Engineer: A phenylalanine on a loop between helices marks this site on a Spo0E family sporulation regulatory protein-aspartic acid phosphatase from Mesobacillus.

The target is: MDKHCNLTFTELSKYIEFLRQDLITKGMTLGFNHDKTLQASRELDYYILEYQLLGRKKAYPDAPDIL

The starting 94-residue minibinder is: MSEELRERLLREAREAVLELGFSESDFEDVDEFVRLAKAALEDLRKDPEQTAGILAKIFSADVWLKNGGKGAPPIERLPRIMAALLIREVRESQ

Co-folded model of the target and the binder:
């Protein structure tokens, strides 16, 4: 999944749940301090932020993209 | 992980969930958090803040999505409280 994709709320929520499960799997199999687990954690952060920014624009449609 | 830690996490989680306006059905994710914390004890001992932070993120994402993922400020006090309790428990058990 490209980090710059413009996804709908439904698509973002489904992908975030996938990333959450992926993070659990990597933490349980590789350890929670393993580099691949940390990478999965950062990937999850990115899409949670995208979801929050999309929600911010829905609530405040004319607000600048400074949040 | 002691049974006392589980009981404290469940009590704190229940209080926080109700205080933040979530339903008791959202509370079921506390058991997943506790189960993951038990499985991650060695990692918690190595780096408690990093490990507890990841566990809290896993929990927070689930609770947040069940609340519809709304763009309101993140409701993450519960996961932060639970991560802090995990860090404290690990440090005190050393």
């Amino acid at each position: 999944m490209d980090k710059h994709c413009n996804l709908t709320f439904t698509e973002l929520s489904k992908y975030i749940e996938f990333l959450r499960q992926d993070l659990i799997t990597k933490g349980m199999t590789l350890g929670f301090n393993h580099d691949k687990t940390l990478q999965a954690s950062r990937e999850l952060d990115y899409y949670i932020l995208e979801y929050q920014l999309l929600g911010r624009k829905k609530a405040y449609p004319d607000a600048p993209d400074i949040l | 992980m002691s049974e006392e830690l589980r009981e404290r996490l469940l009590r704190e989680a229940r209080e926080a969930v109700l205080e933040l306006g979530f339903s008791e059905s959202d509370f079921e994710d506390v058991d997943e958090f506790v189960r993951l914390a038990k499985a991650a004890l060695e990692d918690l001992r190595k780096d408690p803040e990093q490990t507890a932070g990841i566990l809290a993120k896993i929990f927070s994402a689930d609770v947040w999505l069940k609340n519809g993922g709304k763009g309101a400020p993140p409701i993450e006090r519960l996961p932060r409280i639970m991560a802090a309790l995990l860090i404290r428990e690990v440090r005190e058990s050393q």

How do they meet?

Analyst: Binder helices 2 and 3 surround that residue, target Phe32, and helix 3 continues along the target's helices. All structures and outcomes here are computed predictions, unverified by measurement.

Engineer: Binder Ser60, Pro73 and Glu76 make no steady target contact. If the start acquires Ser60Leu, Pro73Lys and Glu76Arg, which way does binding move?

Analyst: Upward, most likely, making this the incumbent, the design that receives subsequent replacements. The new residues make no steady contact either, but binder Ile54 gains target Ser41 and binder Ala61 gains target Leu44, suggesting an indirect effect.

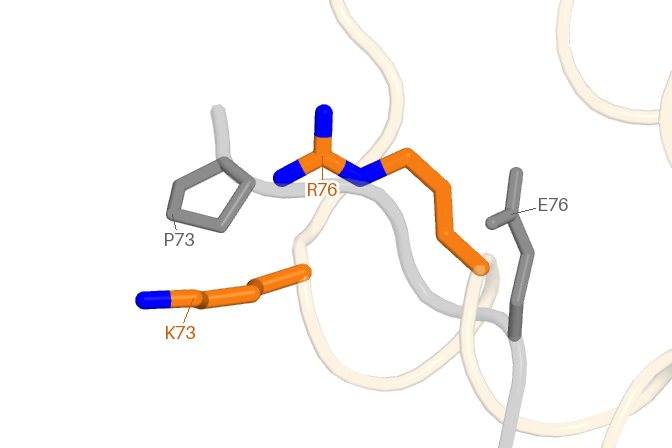
Pro73Lys and Glu76Arg, old binder overlaid on the new pose, with old side chains gray, new ones orange and target residues, too distant here, otherwise blue. The close-ups each come from a single predicted structure, whose polar contacts are dashed; only those that persist from model to model count as bonds in the text.

Engineer: Binder Ile58 touches target Arg20, Leu23 and Ile24; binder Trp64 touches target Tyr51 and Gln52. Do Ile58Asn and Trp64Leu damage binding?

Analyst: They don't; predicted binding is stable, and the incumbent stays. Asn58 loses Leu23 but hydrogen-bonds to Arg20, while Leu64 keeps both partners, so the large ring seems dispensable.

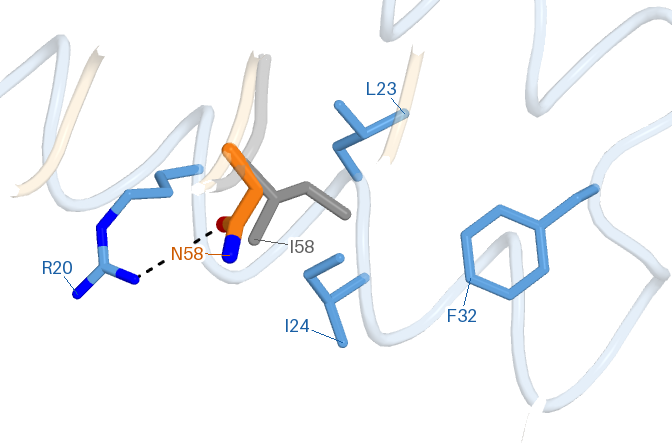
Ile58Asn beside target Arg20, Leu23 and Ile24.

Engineer: Binder loop residue Asp47 grazes target Asn33. Is binding worse or better with Asp47Ser, plus Ile58Gln at that same isoleucine?

Analyst: Worse, in the model. Ser47 hydrogen-bonds to Asn33 and Gln58 to target Arg20, but binder Glu32, Asp43 and Thr51 lose polar links to those partners. The new bonds may compete with the old.

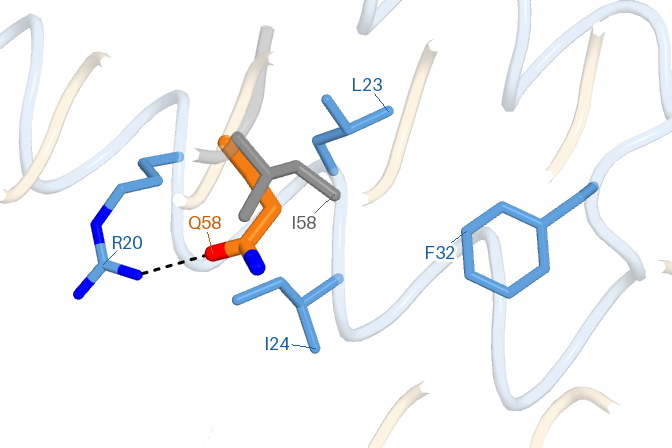
Ile58Gln beside target Arg20, Leu23 and Ile24.

Engineer: Binder Asp43 hydrogen-bonds to target Phe32's backbone, and binder Leu55 lies against that phenylalanine. Tell me whether Asp43Arg with Leu55Glu improves affinity.

Analyst: No, predicted affinity drops sharply, and no reliable pose emerges. Burying a charge beside the ring could be responsible, as could losing the backbone bond.

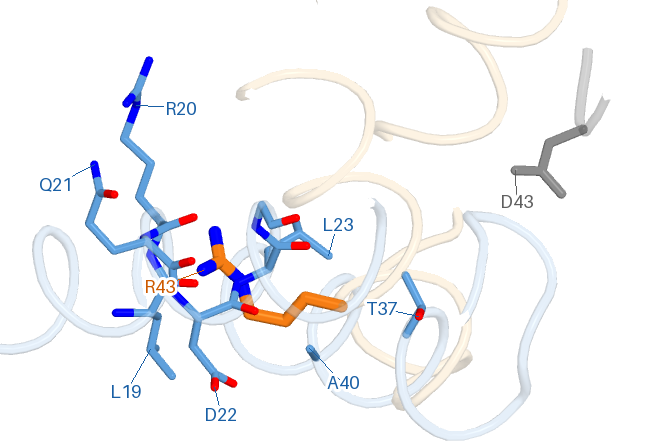
Asp43Arg overlaid on the earlier pose, with target Arg20, Leu23 and Ile24.

Engineer: Binder Ile54 nestles against target Leu23, Phe32 and Ser41, a turn from binder Ile58. Do Ile54Tyr and Ile58Tyr make a better binder?

Analyst: No, a far worse one is predicted. Tyr54 reaches target Thr37 and Tyr58 hydrogen-bonds to target Gln21, but both lose Leu23. The rings are probably too bulky to settle there.

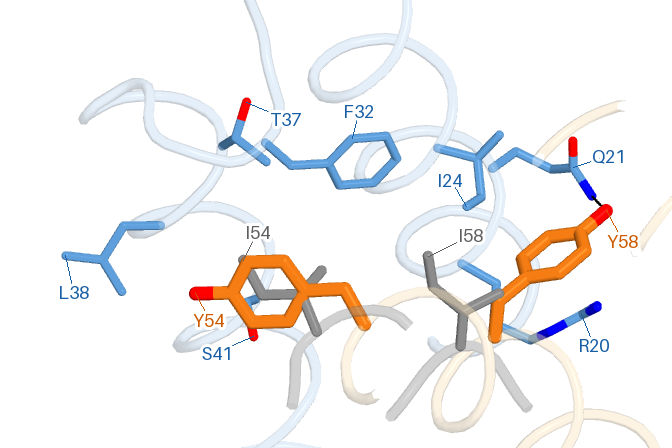
Ile54Tyr and Ile58Tyr with target Gln21, Phe32 and Thr37.

Engineer: Binder Glu32 forms a salt bridge with target Arg20; binder Ala61 touches target Arg20, Leu44 and Ile48. Suppose the incumbent acquires Glu32Leu, Ile54Thr and Ala61Glu: where does binding go?

Analyst: Steeply downward, most likely, with no dependable pose. Leucine cannot keep the bridge, and glutamate may crowd alanine's largely hydrophobic niche, but neither effect is isolated.

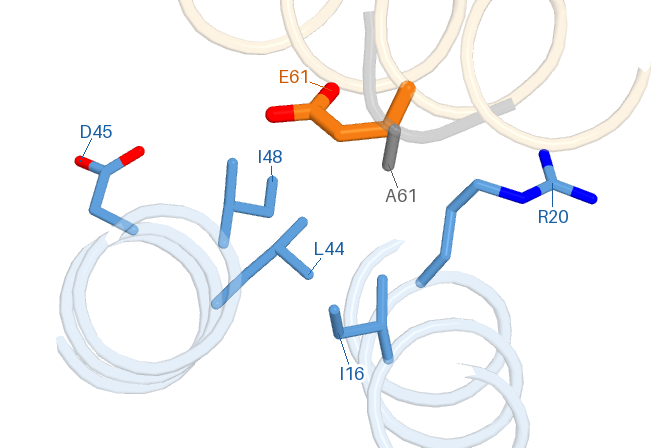
Ala61Glu among target Arg20, Leu44 and Ile48.

Engineer: Binder Asp62 also rests against target Arg20. Assess whether Asp43Trp, Ala61Gln and Asp62Glu damage binding.

Analyst: They do; predicted binding suffers greatly, and the binder's placement is uncertain. Added bulk at the target loop or in alanine's niche may prevent a close fit.

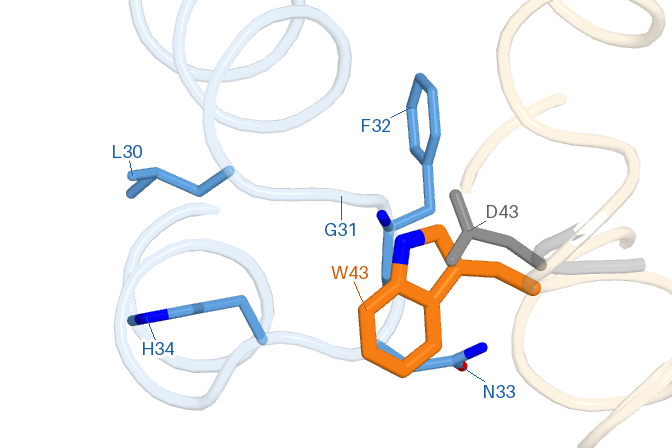
Asp43Trp overlaid on the earlier pose, near target Gly31, Phe32 and Asn33.

Engineer: Binder Leu36, in helix 2, covers target Ile24 and Met28. Is binding worse or better with Leu36Gly and Asp47Thr?

Analyst: Far worse, by prediction. Thr47 meets target Asn33, but Gly36 holds no steady contact. Glycine removes hydrophobic cover and may also loosen the helix.

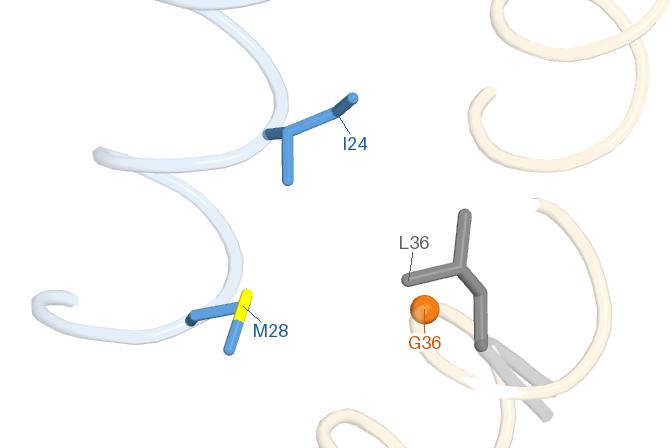
Leu36Gly opposite target Ile24 and Met28.

Engineer: Binder Lys57 hydrogen-bonds to target Ser41 and pairs with target Asp45. Do Lys57Arg, Asp62Lys and Trp64Ser improve affinity?

Analyst: No, modelled affinity drops. Arg57 keeps the salt bridge, but the pose shifts, putting Lys62 against target Ile24 and Ser64 against target Arg20. Lysine's positive charge near Arg20 might encourage that shift.

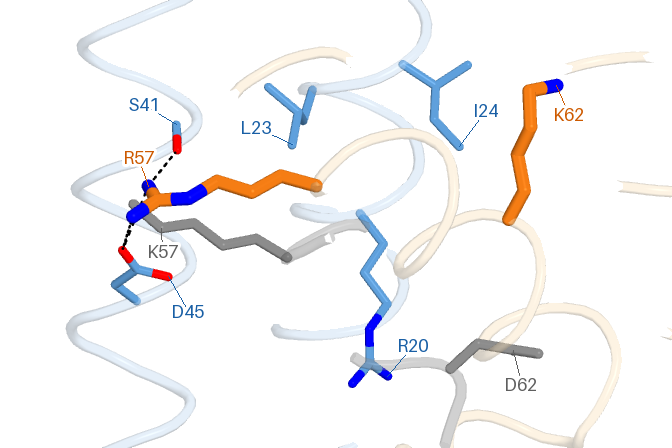
Lys57Arg and Asp62Lys with target Arg20, Ile24 and Asp45.

Engineer: Back at helix 3's contacts with target Leu23, Leu44 and Tyr51, do Ile54Gln, Ala61Tyr and Trp64His make a better binder?

Analyst: No, a worse one is expected. Gln54 bonds to target Phe32's backbone but loses Leu23, Tyr61 retains only target Ile48, and His64 has no steady partner. A hydrogen bond apparently cannot repay the lost packing.

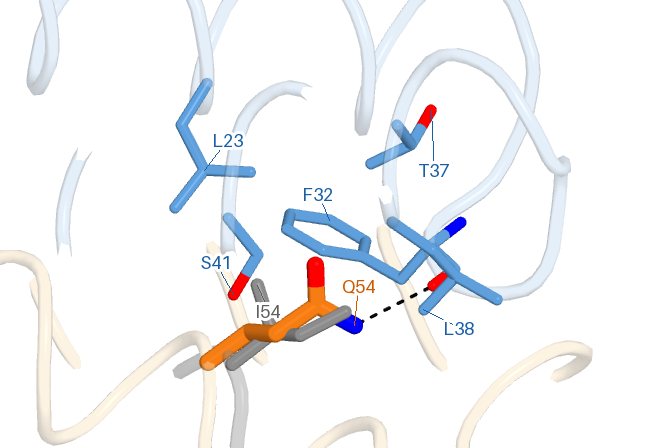
Ile54Gln near target Leu23, Phe32 and Ser41.

Engineer: Binder Ala39 touches target Met28. If the incumbent takes Glu32Lys, Ala39Leu and Leu55Glu, which way does binding move?

Analyst: Far downward, most likely, leaving no trustworthy pose. Lys32 may repel target Arg20, and Glu55 would again put charge beside target Phe32.

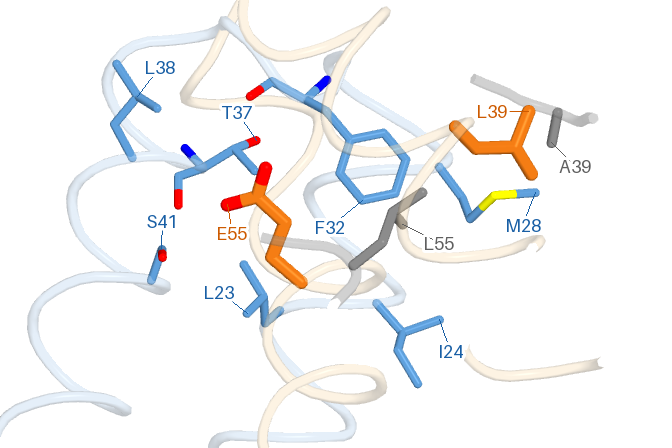
Leu55Glu and Ala39Leu overlaid on the earlier pose, with target Met28 and Phe32.

Engineer: Binder Leu65 lies against target Ser13, Ile16 and Glu17. Do Ile54Phe and Leu65Phe damage binding?

Analyst: They do; computed binding suffers badly. Phe54 trades target Leu23 for Thr37 and Leu38, Phe65 loses Glu17, and hydrogen bonds to target Asn33 and Arg20 disappear. The rings may wedge the surfaces apart.

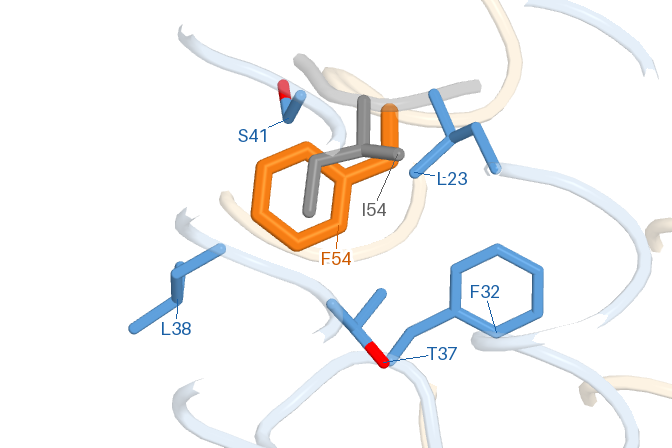
Ile54Phe among target Leu23, Phe32 and Leu38.

Engineer: Where helix 2 meets target Ile24 and the loop, is binding worse or better with Leu36Trp and Asp43Gly?

Analyst: Much worse, the model says. Trp36 keeps its partners and reaches target Phe32, but Gly43 only brushes the loop. Losing aspartate's hydrogen bond plausibly matters, though tryptophan's bulk may too.

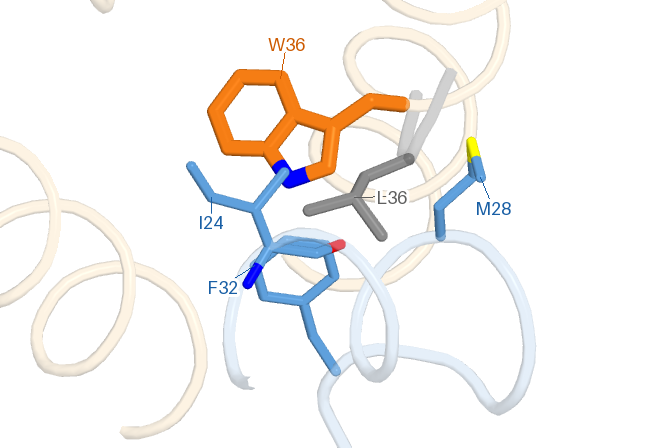
Leu36Trp, old binder overlaid on the new pose, with target Ile24, Met28 and Phe32.

Engineer: Binder Asp43 and Ile54 both touch target Phe32. Tell me whether Asp43Glu with Ile54Pro improves affinity.

Analyst: No, predicted affinity drops. Glu43 preserves the bond to Phe32's backbone, but Pro54 loses target Leu23, and binder Gln50 releases target Asn33 and Leu38. Proline probably distorts helix 3.

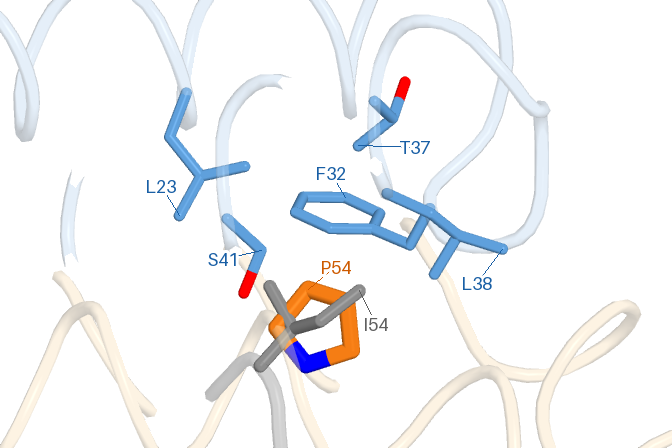
Ile54Pro near target Leu23, Phe32 and Leu38.

Engineer: Binder Ala40 touches target Phe32 as well. Do Ala40Phe, Gln50Ile and Ile54Ser make a better binder?

Analyst: No, a worse one, by prediction. Phe40 adds target Gly27 and Met28, but Ile50 lacks glutamine's hydrogen bond and Ser54 keeps only Phe32. Binder Asp43 also loses its bond to Phe32, suggesting a looser hold on the loop.

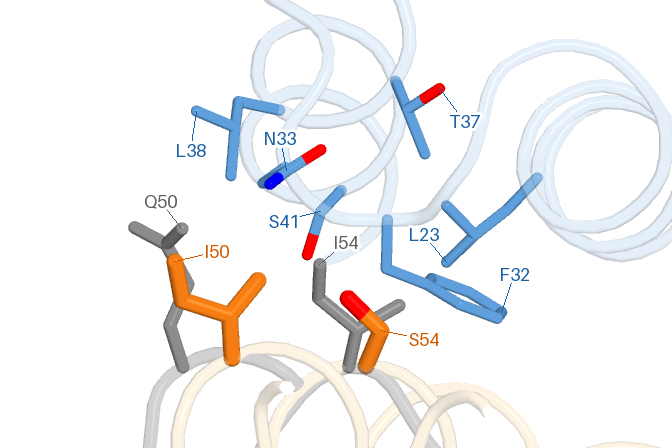
Ile54Ser and Gln50Ile with target Leu23, Phe32 and Asn33.

Engineer: Binder Thr51 touches target Phe32 and hydrogen-bonds to target Asn33. With Glu32Ser and Thr51Tyr, where would binding go?

Analyst: Sharply downward, most likely, with no credible pose to inspect. Tyrosine may crowd the loop, while serine forfeits the salt bridge to target Arg20.

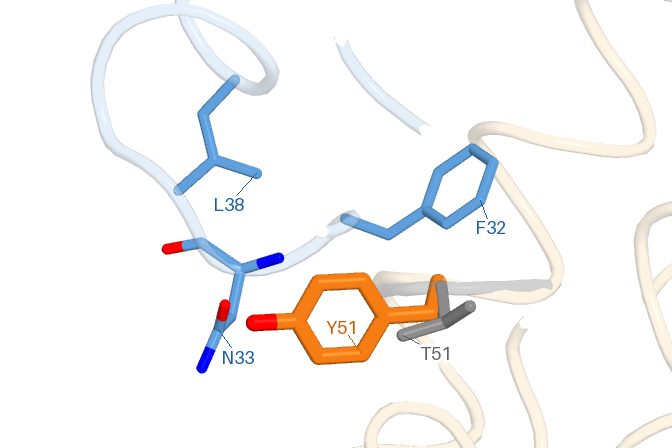
Thr51Tyr beside target Phe32, Asn33 and Leu38.

Engineer: Binder Trp64 rests on target Tyr51 and Gln52, while binder Glu89, in helix 4, has no steady contact. Assess whether Trp64Thr and Glu89Leu damage binding.

Analyst: They don't; predicted binding improves, and this design becomes the incumbent. Thr64 keeps both partners, Leu89 stays off the interface, and binder Lys57 adds packing against target Ser41. These small differences don't clearly explain the gain.

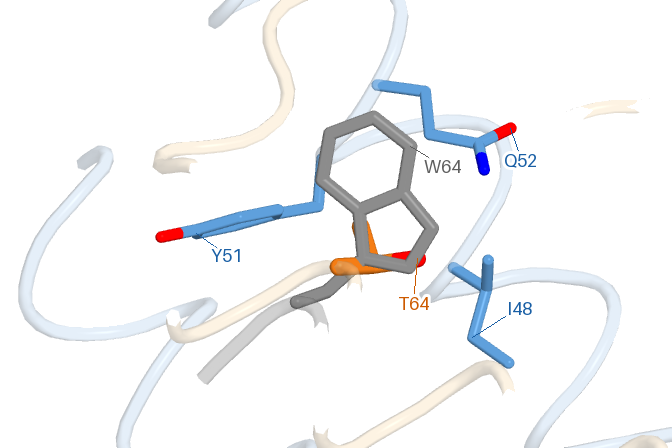
Trp64Thr with target Ile48, Tyr51 and Gln52.

Engineer: Binder Leu10, in helix 1, lacks target contacts; binder Ile54 and Lys57 share target Ser41. Is binding worse or better with Leu10Arg, Ile54Val and Lys57Arg?

Analyst: Neither; it is predicted to be about unchanged, so the incumbent stays. Arg10 finds no partner, Val54 keeps target Leu23 and Phe32, and Arg57 holds target Ser41 and Asp45. Both interface replacements seem to preserve the useful chemistry.

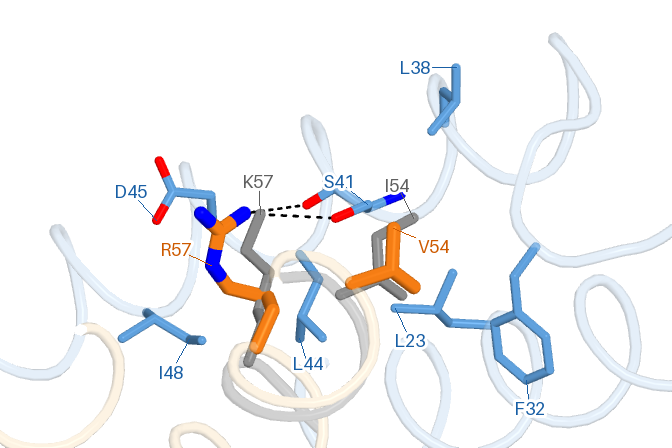
Lys57Arg and Ile54Val with target Leu23, Phe32, Ser41 and Asp45.

Engineer: Binder Leu55 touches target Phe32, and binder Leu65 now also reaches target Tyr51. Do Leu55Phe and Leu65Phe make a better binder?

Analyst: No, a far worse one is predicted. Both rings keep the leucines' partners, but binder Lys57 and Thr64 lose some packing, and binder Asp62 nears the like-charged target Glu17. Crowding is plausible, though the contacts hardly explain so large a fall.

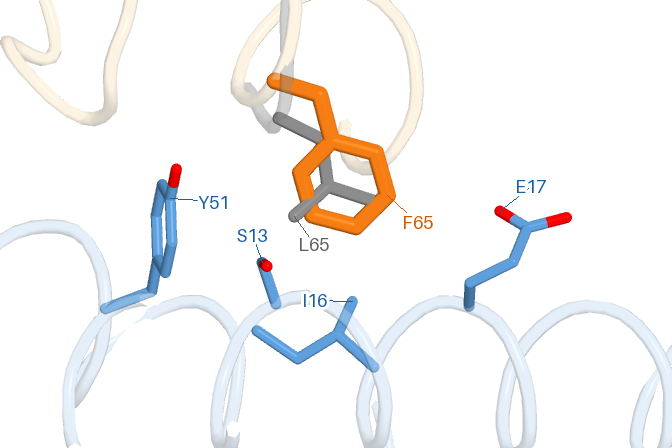
Leu65Phe with target Ser13, Ile16, Glu17 and Tyr51.

Engineer: Which design is best overall?

Analyst: The one carrying Ser60Leu, Trp64Thr, Pro73Lys, Glu76Arg and Glu89Leu, predicted to bind far better than the start. In its model, Leu60 touches target Ile48 and Arg76 hydrogen-bonds to target Leu67's backbone.

Its sequence is: MSEELRERLLREAREAVLELGFSESDFEDVDEFVRLAKAALEDLRKDPEQTAGILAKIFLADVTLKNGGKGAKPIRRLPRIMAALLIRLVRESQ

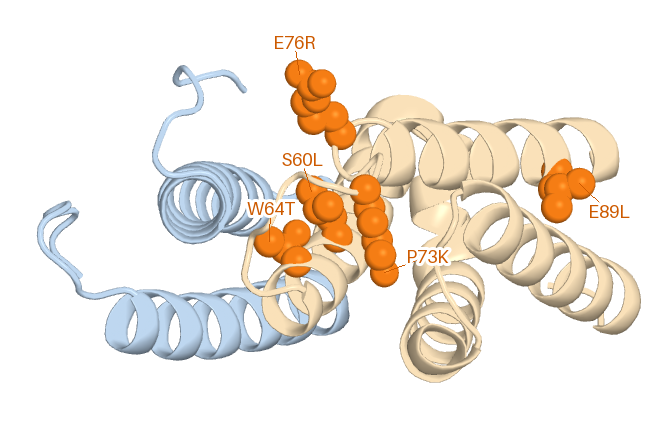
The final complex, target pale blue and binder pale orange, with side chains that differ from the start as orange spheres.

Engineer: What does this target want from a binder?

Analyst: Replacements come in groups, so individual preferences are inferences. The predictions favor compact hydrophobic residues around target Phe32 and Leu23: isoleucine or valine at binder position 54 and leucine at 55, with binder Leu36 covering target Ile24. Further along helix 3, they favor small Ala61 and aliphatic Leu65, while threonine or leucine suffices at 64.

They also favor polar anchors: binder Asp43, Gln50 and Thr51 on the target loop, binder Glu32 opposite target Arg20, and lysine or arginine at binder position 57 opposite target Asp45. They disfavor designs with aromatic rings at binder positions 51, 54, 55, 58, 61 or 65, glutamate at 55 or 61, or glycine or proline in the contacting helices.